# Recognition of a mixed polar and apolar surface on an ArsR-type domain

A surface that places charged side chains beside exposed hydrocarbon poses two problems at once: a binder must cover the apolar groups and also replace the water it strips from the charges. The site studied here, on an HTH arsR-type domain-containing protein from Ligilactobacillus, was of this kind. Its helices and loops presented glutamate, histidine and arginine alongside leucine, methionine and proline, and the binder was an antibody Fv.

Target sequence: MMTVGSGLSSRQSKILNDFENELDVLTALADDKRQHLITLLCEHSREGLTVSEITRMMPITQPAVSHHLKILRKAGLVTYDKRGLESIYRLTLREPFERLEKNIHAMSVWIN

Starting Fv: VH: QVQLQESGPGLVKPSETLSLTCTVSGFQVQFYNVHWVRQAPGKGLEWLGVIYPFGDTRYNTPFTSRLTISVDTSKNQFSLKLSSVTAADTAVYYCARERHMYFDHWGQGTLVTVSS VL: EIVLTQSPDFQSVTPKEKVTITCRASQSVNNELHWYQQKPDQSPKLLIKHASTLQSGIPSRFSGSGSGTDFTLTINSLEAEDAATYYCQQSSSSLDTFGQGTKLEIK

A model of the two together, with the target as the first chain:
């Protein structure tokens, strides 16, 4: 959280704070394996993918796949539905990306 | 319409390199596991190898020293090279797309004969 | 390497009969066992995926069952067009393997 200095309006302070709150999304996107995961889930968006299917498509271990999915889920970028003992992952990019787009736009307009 | 089609020379001399290309349409080759499978005349199917999204490969154990699978994303193609061929490498060669861990689409196959 | 052993190697069959083909895996493949049909001079065609799920467009006379190591493909009322060679394939390991094939011919 940013401490308000004498040169910031209330609007500027809120904009900077809202952008700082995007840290989970920005952190989740700042990894090439997670970007590959998003790309695979996009191509297979109709059916989704299980951890086993993702592991068969990437040169990393199944625990590493699960770790990356947890990071993406914490950031709101993926979700899953249960089918028996398996979890089927799908993208949920719309709300996080619309929020990020709005916050980036506000930074460019009101902070610059 | 997913389609795969093999191409390459039908005759290869012993000790040379067999080179085949699979041209695909209806999907982008870099986002699917794509495979080579062969079938010697009168024999069963033999899995050769796979290229994964983003470029990693896995080859069946007898072929690890002779087989190379590669992708050309700009042409939507993937390729097979098998070096040091013998008459035992005479077969119909198929390319196939994997979806959800099974092969849902196959090329028509191309016969390669290794003969001196 | 996971070895798949099919039985029988060959069967001569009469139309309208029920036909059963088995596939035994050398270790568990869970449900990652798939069945293909190959007619003479044609490429293989997917019939059954994940042991028991019928592929879209495949006639309902085809069915699959089993899990782990023992799997069965059944054709409940054989038609003349079903004369072909049938293969099982496992995708449980990173090295895919096929069964040796089962050839069905019409009497």
């Amino acid at each position: 959280m940013m401490t308000v200095g004498s040169g910031l309006s209330s609007r500027q302070s809120k904009i900077l704070n809202d952008f700082e709150n995007e840290l989970d999304v920005l952190t989740a996107l700042a990894d090439d394996k997670r970007q590959h995961l998003i790309t695979l889930l996009c191509e297979h968006s109709r059916e989704g993918l299980t951890v086993s299917e993702i592991t068969r498509m990437m040169p990393i271990t199944q625990p590493a796949v699960s770790h990356h999915l947890k990071i993406l889920r914490k950031a709101g970028l993926v979700t899953y539905d249960k089918r028996g003992l398996e979890s089927i992952y799908r993208l949920t990019l719309r709300e996080p990306f619309e929020r990020l787009e709005k916050n980036i736009h506000a930074m460019s307009v009101w902070i610059n | 319409q997913v389609q795969l089609q093999e191409s390459g020379p039908g005759l290869v001399k012993p000790s040379e390199t067999l080179s085949l290309t699979c041209t695909v349409s209806g999907f982008q080759v870099q986002f699917y596991n794509v495979h080579w499978v062969r079938q010697a005349p009168g024999k069963g199917l033999e899995w050769l190898g796979v290229i994964y999204p983003f470029g990693d490969t896995r080859y069946n154990t007898p072929f690890t020293s002779r087989l190379t699978i590669s992708v050309d994303t700009s042409k939507n193609q993937f390729s097979l090279k098998l070096s040091s061929v013998t008459a035992a490498d005479t077969a119909v060669y198929y390319c196939a797309r994997e979806r959800h861990m099974y092969f849902d689409h196959w090329g028509q196959g191309t016969l390669v004969t290794v003969s001196s | 390497e996971i070895v798949l052993t099919q039985s029988p190697d060959f069967q001569s069959v009469t139309p309208k009969e029920k036909v059963t083909i088995t596939c035994r895996a050398s270790q568990s493949v869970n449900n990652e066992l798939h069945w293909y049909q190959q007619k003479p001079d044609q490429s293989p065609k997917l019939l059954i995926k994940h042991a028991s799920t019928l592929q879209s467009g495949i006639p309902s006379r085809f069915s699959g069952s089993g899990s782990g190591t023992d799997f069965t493909l059944t054709i409940n009322s054989l038609e003349a067009e079903d004369a072909a060679t049938y293969y099982c394939q496992q995708s449980s390991s990173s090295l895919d393997t096929f069964g040796q094939g089962t050839k069905l011919e019409i009497k």

All structures and outcomes described here were computed rather than measured. Binder residues carry the prefix H: or L: for the heavy or light chain, while target residues have none. Numbering runs sequentially along each chain. Each variant was compared with its parent, the best design up to that point.

## H:Tyr52Ile and L:Ser94Arg

Relative to the starting design, the variant carrying H:Tyr52Ile and L:Ser94Arg was predicted to bind far better. In CDR-H2, tyrosine had rested against Arg56 and Met57, whereas isoleucine lay along Met57, Met58 and Pro59, an apolar stretch suited to a branched hydrocarbon. In CDR-L3, serine had lacked a consistent partner, while arginine reached the backbone of Ile60 with a hydrogen bond. H:Glu98 lost its packing against Arg56. Either mutation could have supplied the gain, and both were carried forward.

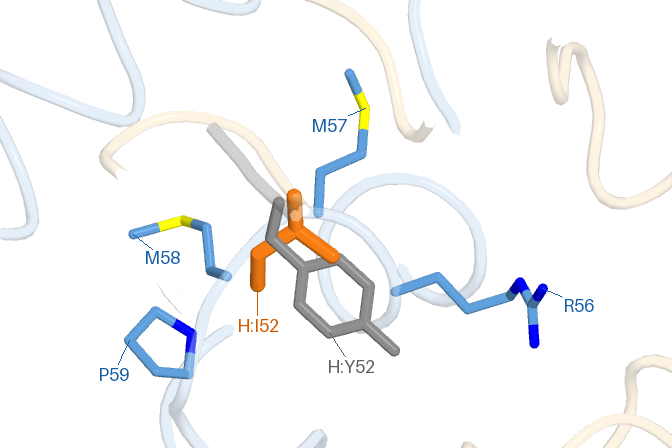
H:Tyr52Ile beside Arg56, Met57, Met58 and Pro59, with the old side chain in gray, the new one in orange and target residues in blue. Here and below, any dashes link polar atoms that lie close in one sampled model; the discussion ignores those that don't recur across predictions.

## H:Phe31Leu and H:Asp56Ser

Evaluation of H:Phe31Leu with H:Asp56Ser suggested better predicted binding. Leucine in CDR-H1 preserved the packing against Thr39 and Glu43, although its backbone no longer hydrogen-bonded to His44. The neighbouring H:Tyr32 gained a hydrogen bond to Glu43, perhaps because the smaller residue let the loop settle differently. In CDR-H2, serine only grazed Pro59, against which aspartate had packed. The two contributions could not be separated, and this variant became the parent.

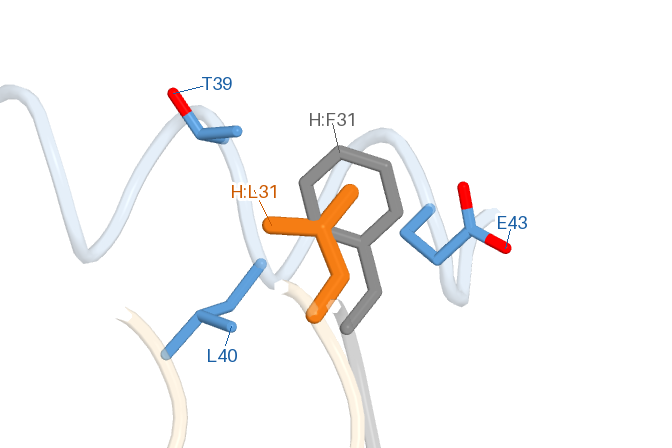
H:Phe31Leu with target residues Thr39, Leu40 and Glu43.

## H:Phe54Gln and L:Ser91Gln

When the binder was modified through H:Phe54Gln and L:Ser91Gln, its predicted affinity fell sharply. In the parent, H:Phe54 covered His36, Thr39 and Leu40 on a target helix, and the backbone of L:Ser91 hydrogen-bonded to Arg56. The variant could not be placed reliably, so its contacts were unknown. A polar amide may have been a poor cover for Leu40, or the longer side chain in CDR-L3 may have crowded Arg56. The parent was retained.

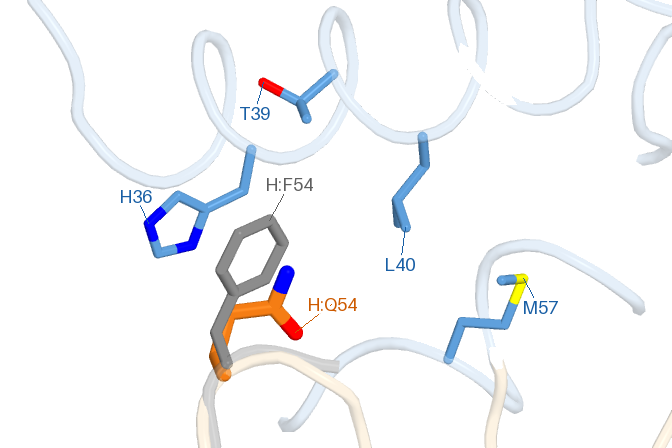
H:Phe54Gln superimposed on the parent's pose, near His36, Thr39, Leu40 and Met57.

## H:Leu31Ile and H:Tyr32Phe

The model indicated that H:Leu31Ile with H:Tyr32Phe greatly weakened the interface. Isoleucine kept contact with Glu43 and hydrogen-bonded to His44 through its backbone, but lost Thr39. Phenylalanine still lay against His44, yet gave up both the hydrogen bond and the packing that tyrosine had made with Glu43. Removing the hydroxyl plausibly deprived that carboxylate of a useful donor, although branching close to the backbone at H:31 may also have mattered. Neither mutation was kept.

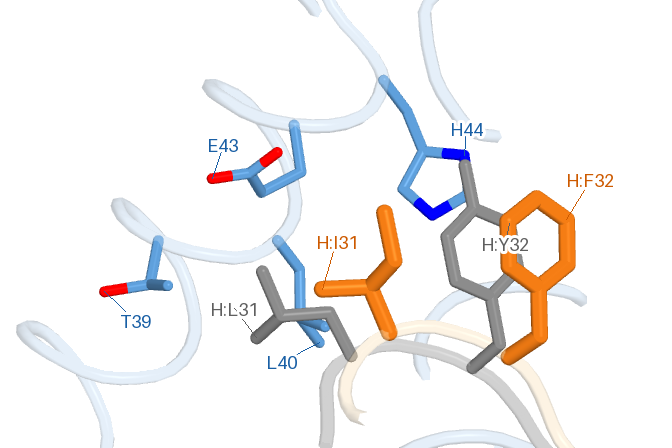
H:Leu31Ile and H:Tyr32Phe with Thr39, Leu40, Glu43 and His44.

## H:Arg58Tyr, L:Glu32His and L:Leu95Pro

Against the parent, the combination of H:Arg58Tyr, L:Glu32His and L:Leu95Pro was predicted to bind better. H:Arg58 had hydrogen-bonded to the backbones of Arg56 and Met58, whereas tyrosine merely brushed Met58 and Pro59. In CDR-L1, histidine lightly touched Ser52 where glutamate had found no stable partner. Neither residue at L:95 engaged the target consistently.

Nearby, L:Arg94 exchanged the hydrogen bonds it had by then formed to the backbones of Thr55 and Met58 for one to the backbone of Arg56, bringing two positive charges close. L:Ser93 lost its backbone bond to Arg56. These contacts did not explain the improvement, though proline may have stiffened CDR-L3. All three mutations passed into the new parent.

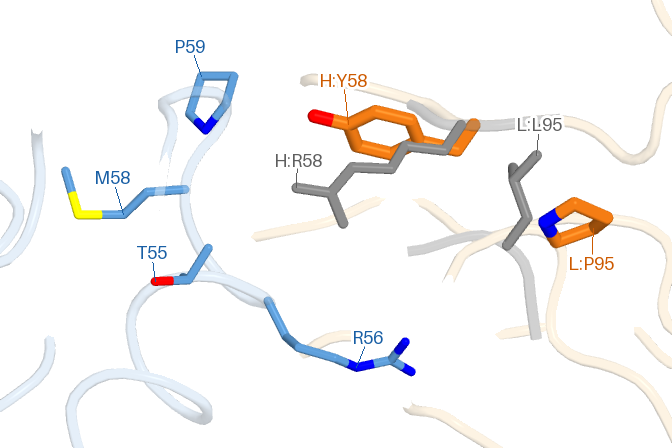
H:Arg58Tyr and L:Leu95Pro with Thr55, Arg56, Met58 and Pro59.

## H:Pro53Ala and H:Ser56Pro

Calculations on H:Pro53Ala with H:Ser56Pro suggested poorer binding. H:Pro53 had spanned Leu40 and Met57, but alanine reached only Met57, and the adjacent H:Ile52 lost its contact with that methionine. Proline at H:56 lay against Pro59, as serine did in this parent. Thinner coverage of the apolar patch was a likely cause, possibly compounded by a change in loop shape. The variant was set aside.

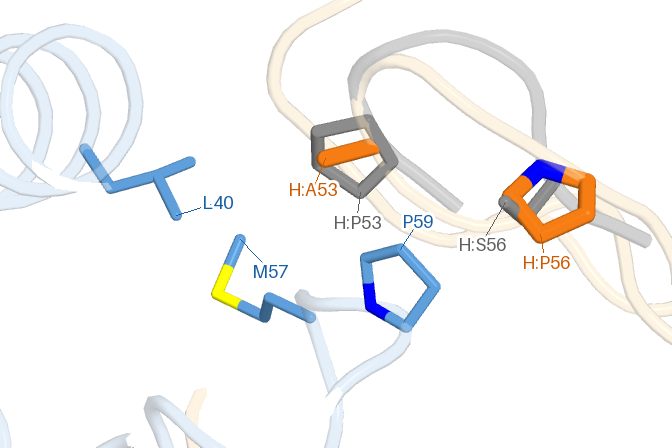
H:Pro53Ala and H:Ser56Pro with Leu40, Met57 and Pro59.

## H:Leu31Arg and L:Asp96Gln

With H:Leu31Arg and L:Asp96Gln introduced, the computed affinity dropped steeply. Leucine had packed against Glu43, and L:Asp96 had formed a salt bridge with Arg56. No dependable pose emerged for the variant. Neutral glutamine could not have supplied the same countercharge, and arginine may have been too long for H:31 despite the nearby glutamate. The parent stood.

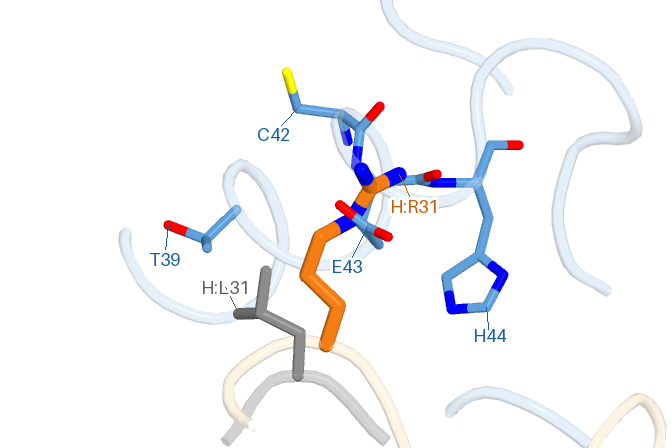
H:Leu31Arg overlaid on the parent's pose, near Thr39, Cys42, Glu43 and His44.

## H:Tyr32Pro, H:Phe54Val and L:Asp96Phe

According to the model, H:Tyr32Pro, H:Phe54Val and L:Asp96Phe together severely weakened the interface. They removed the ring that engaged Glu43 and His44, the ring that covered His36, Thr39 and Leu40, and a carboxylate paired with Arg56. The resulting binding geometry was too uncertain to interpret. With three regions disturbed at once, no single mutation could be blamed, and none was adopted.

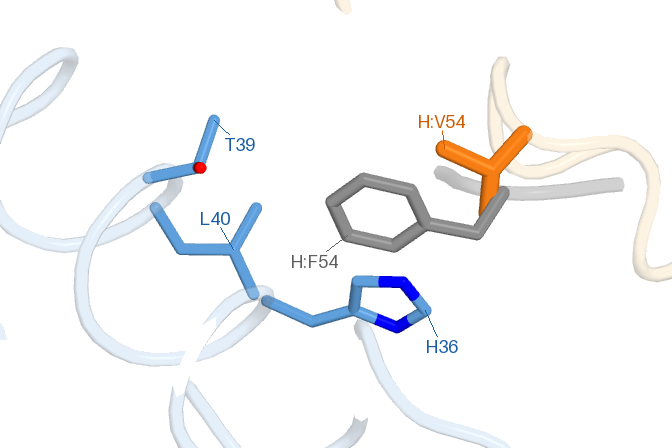
H:Phe54Val placed on the parent's pose, beside His36, Thr39 and Leu40.

## H:Leu31Phe, H:Asn33Ser and H:Ser56Gly

Compared with the parent, the variant bearing H:Leu31Phe, H:Asn33Ser and H:Ser56Gly was predicted to bind worse. Phenylalanine touched Thr39 as well as Glu43, leucine's only partner in this parent, while glycine gave up the contact with Pro59. H:Asn33 had hydrogen-bonded to the backbone of Arg56 and packed against Met57, but serine scarcely reached either. The shorter side chain was thus a plausible source of the loss, although it was not tested alone. The parent was unchanged.

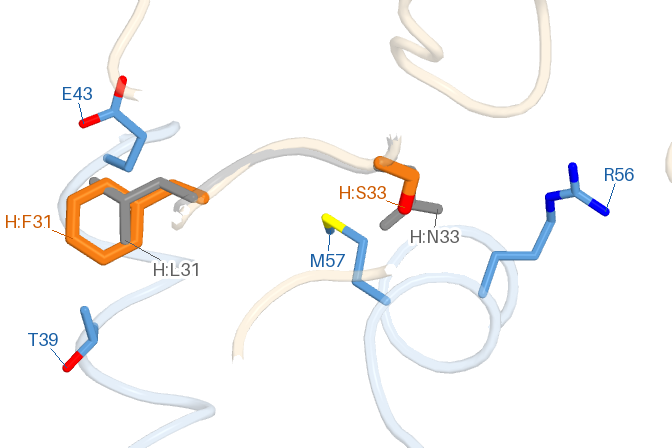
H:Leu31Phe and H:Asn33Ser with Thr39, Glu43, Arg56 and Met57.

## H:Tyr32His, H:Ser56Asp and L:Ser91Lys

Assessment of H:Tyr32His, H:Ser56Asp and L:Ser91Lys pointed to much poorer predicted binding. In the parent, H:Tyr32 engaged Glu43 and His44, H:Ser56 met Pro59, and the backbone of L:Ser91 bonded to Arg56. The variant yielded no trustworthy arrangement. Lysine may have repelled or crowded Arg56, and histidine may have fallen short of Glu43. Aspartate had been accommodated at H:56 earlier and seemed less likely to explain so large a loss. The mutations were discarded.

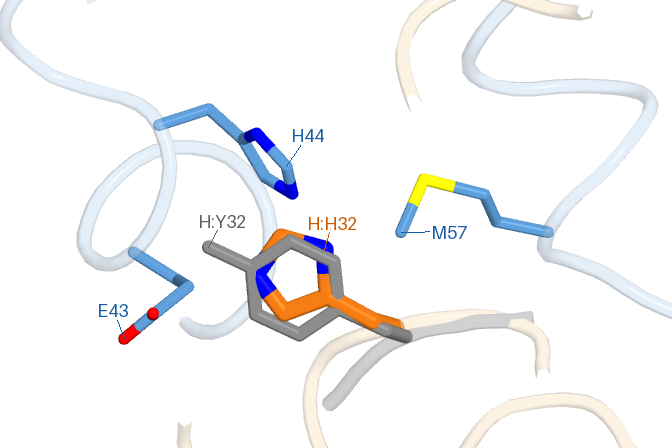
H:Tyr32His superimposed on the parent's pose, with Glu43, His44 and Met57.

## H:Asn33Ser and H:Ile52Thr

Modifying the binder through H:Asn33Ser and H:Ile52Thr lowered its expected affinity. Serine again lost the hydrogen bond to the Arg56 backbone and the packing against Met57. Threonine only skimmed Arg56 and Met57, where isoleucine had covered Met57, Met58 and Pro59. Both replacements were smaller, and threonine also brought a hydroxyl to an apolar stretch, so a looser fit was the natural inference. Neither was carried forward.

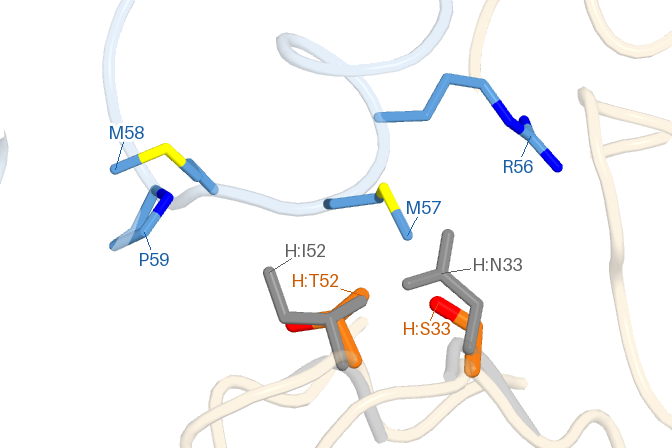
H:Ile52Thr and H:Asn33Ser with Arg56, Met57, Met58 and Pro59.

## H:Glu98Gln and H:Met101Arg

In the model, H:Glu98Gln with H:Met101Arg left the interface far weaker. Within CDR-H3, H:Glu98 had formed a salt bridge with Arg56, and H:Met101 had lain across Ser52, Glu53 and Arg56. The variant's position on the target remained unresolved. Removing a negative charge and adding a positive one probably made the binder inhospitable to Arg56, whatever attraction Glu53 offered the new arginine. The parent was kept.

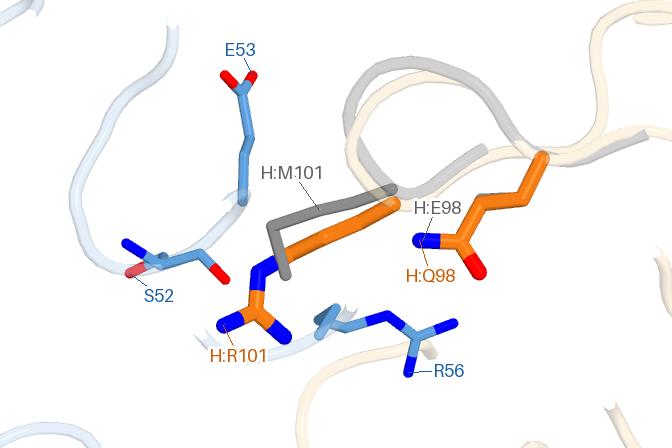
H:Met101Arg and H:Glu98Gln overlaid on the parent's pose, with Ser52, Glu53 and Arg56.

## H:Leu31Phe, H:Asn33Ser and H:Ile52Thr

Set against the parent, the variant with H:Leu31Phe, H:Asn33Ser and H:Ile52Thr was predicted to bind far worse. Serine retained only a glancing contact with Arg56, and threonine packed against Met57 alone. Phenylalanine added contact with Thr39 and a backbone hydrogen bond to His44. Even so, the loss exceeded that seen with just H:Asn33Ser and H:Ile52Thr, suggesting that leucine was preferable in this background for reasons the contacts did not reveal. The variant was not retained.

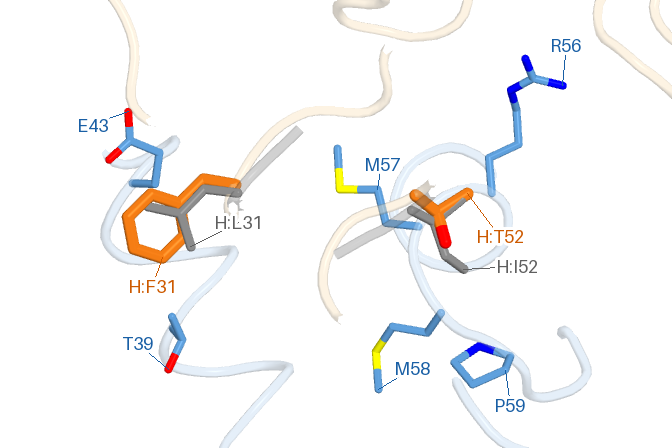
H:Leu31Phe and H:Ile52Thr with Thr39, Glu43, Arg56, Met57, Met58 and Pro59.

## H:Ser56Gly and L:Asn31Thr

Calculations on H:Ser56Gly with L:Asn31Thr suggested essentially unchanged binding. Glycine lost the packing against Pro59, and neither residue at L:31, in CDR-L1, made a persistent contact. H:Arg99 came close to the like-charged Arg46. Unless the effects cancelled, the serine contributed little, which pointed toward the other two mutations in the earlier variant containing H:Ser56Gly. The parent remained in place.

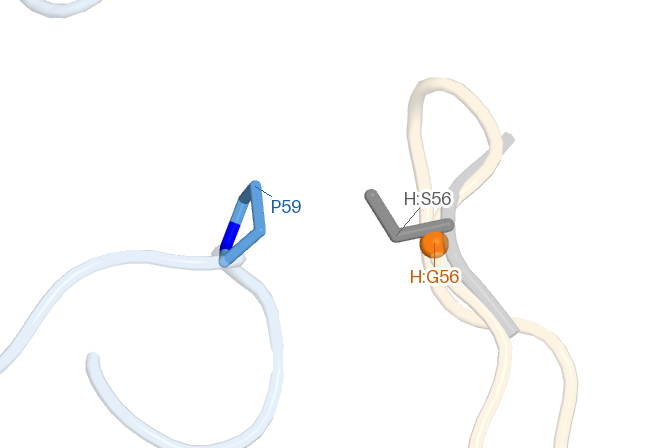
H:Ser56Gly beside target residue Pro59.

## H:Tyr32Phe, H:Phe54Leu and H:Tyr58Trp

Once the binder carried H:Tyr32Phe, H:Phe54Leu and H:Tyr58Trp, its predicted affinity fell greatly. Phenylalanine at H:32 kept the packing against Glu43 and His44 but could not donate the hydrogen bond. Leucine at H:54 retained His36 and lost Thr39 and Leu40. Tryptophan grazed Pro59, where tyrosine had brushed both Met58 and Pro59. The missing hydroxyl and reduced helix coverage were the likeliest causes, consistent with earlier variants at these positions. None of the mutations was kept.

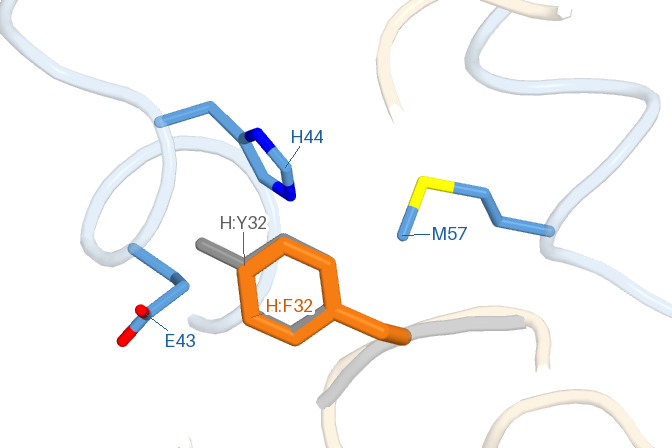
H:Tyr32Phe with Glu43, His44 and Met57.

## The resulting design

The best design combined H:Phe31Leu, H:Tyr52Ile, H:Asp56Ser and H:Arg58Tyr with L:Glu32His, L:Ser94Arg and L:Leu95Pro. Its interface was modelled with confidence, and it was predicted to bind far better than the starting Fv.

Final Fv: VH: QVQLQESGPGLVKPSETLSLTCTVSGFQVQLYNVHWVRQAPGKGLEWLGVIIPFGSTYYNTPFTSRLTISVDTSKNQFSLKLSSVTAADTAVYYCARERHMYFDHWGQGTLVTVSS VL: EIVLTQSPDFQSVTPKEKVTITCRASQSVNNHLHWYQQKPDQSPKLLIKHASTLQSGIPSRFSGSGSGTDFTLTINSLEAEDAATYYCQQSSSRPDTFGQGTKLEIK

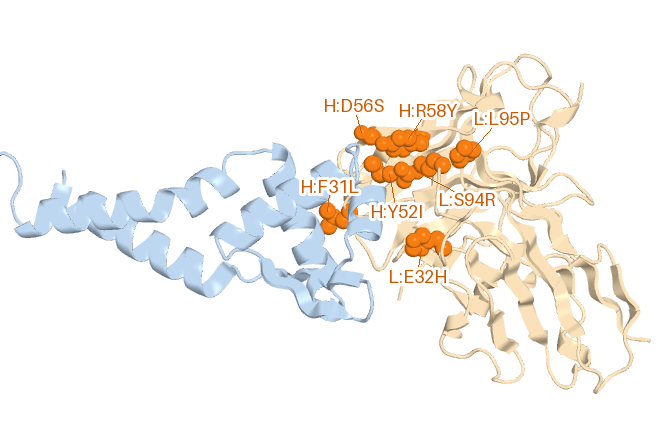
The whole final complex, with the target in pale blue, the binder in pale orange and side chains that differ from the start as orange spheres.

## What the predictions favored

Because mutations were always made in groups, the preferences at individual positions remained inferences. Around Arg56, the predictions favored carboxylates at H:98 and L:96, an uncharged packing residue such as H:Met101, and a small residue at L:91. H:Asn33 and L:Arg94 had the reach to hydrogen-bond to the Arg56 backbone.

The apolar surface was best matched by hydrophobic residues in CDR-H2: H:Ile52 along Met57 to Pro59, H:Pro53 across Leu40 and Met57, and the aromatic H:Phe54 over His36, Thr39 and Leu40. At Glu43, the preferred pair was H:Leu31 and H:Tyr32, with the tyrosine hydroxyl intact. H:Arg99 paired with Glu47, and H:His100 hydrogen-bonded to Glu47 and Glu53, although neither binder position was varied. H:56 and L:31 appeared more tolerant.

The predictions argued against neutralizing the acids or adding positive charge at H:101 or L:91, against shortening the side chains at H:33 and H:52 to H:54, and against replacing the tyrosine at H:32.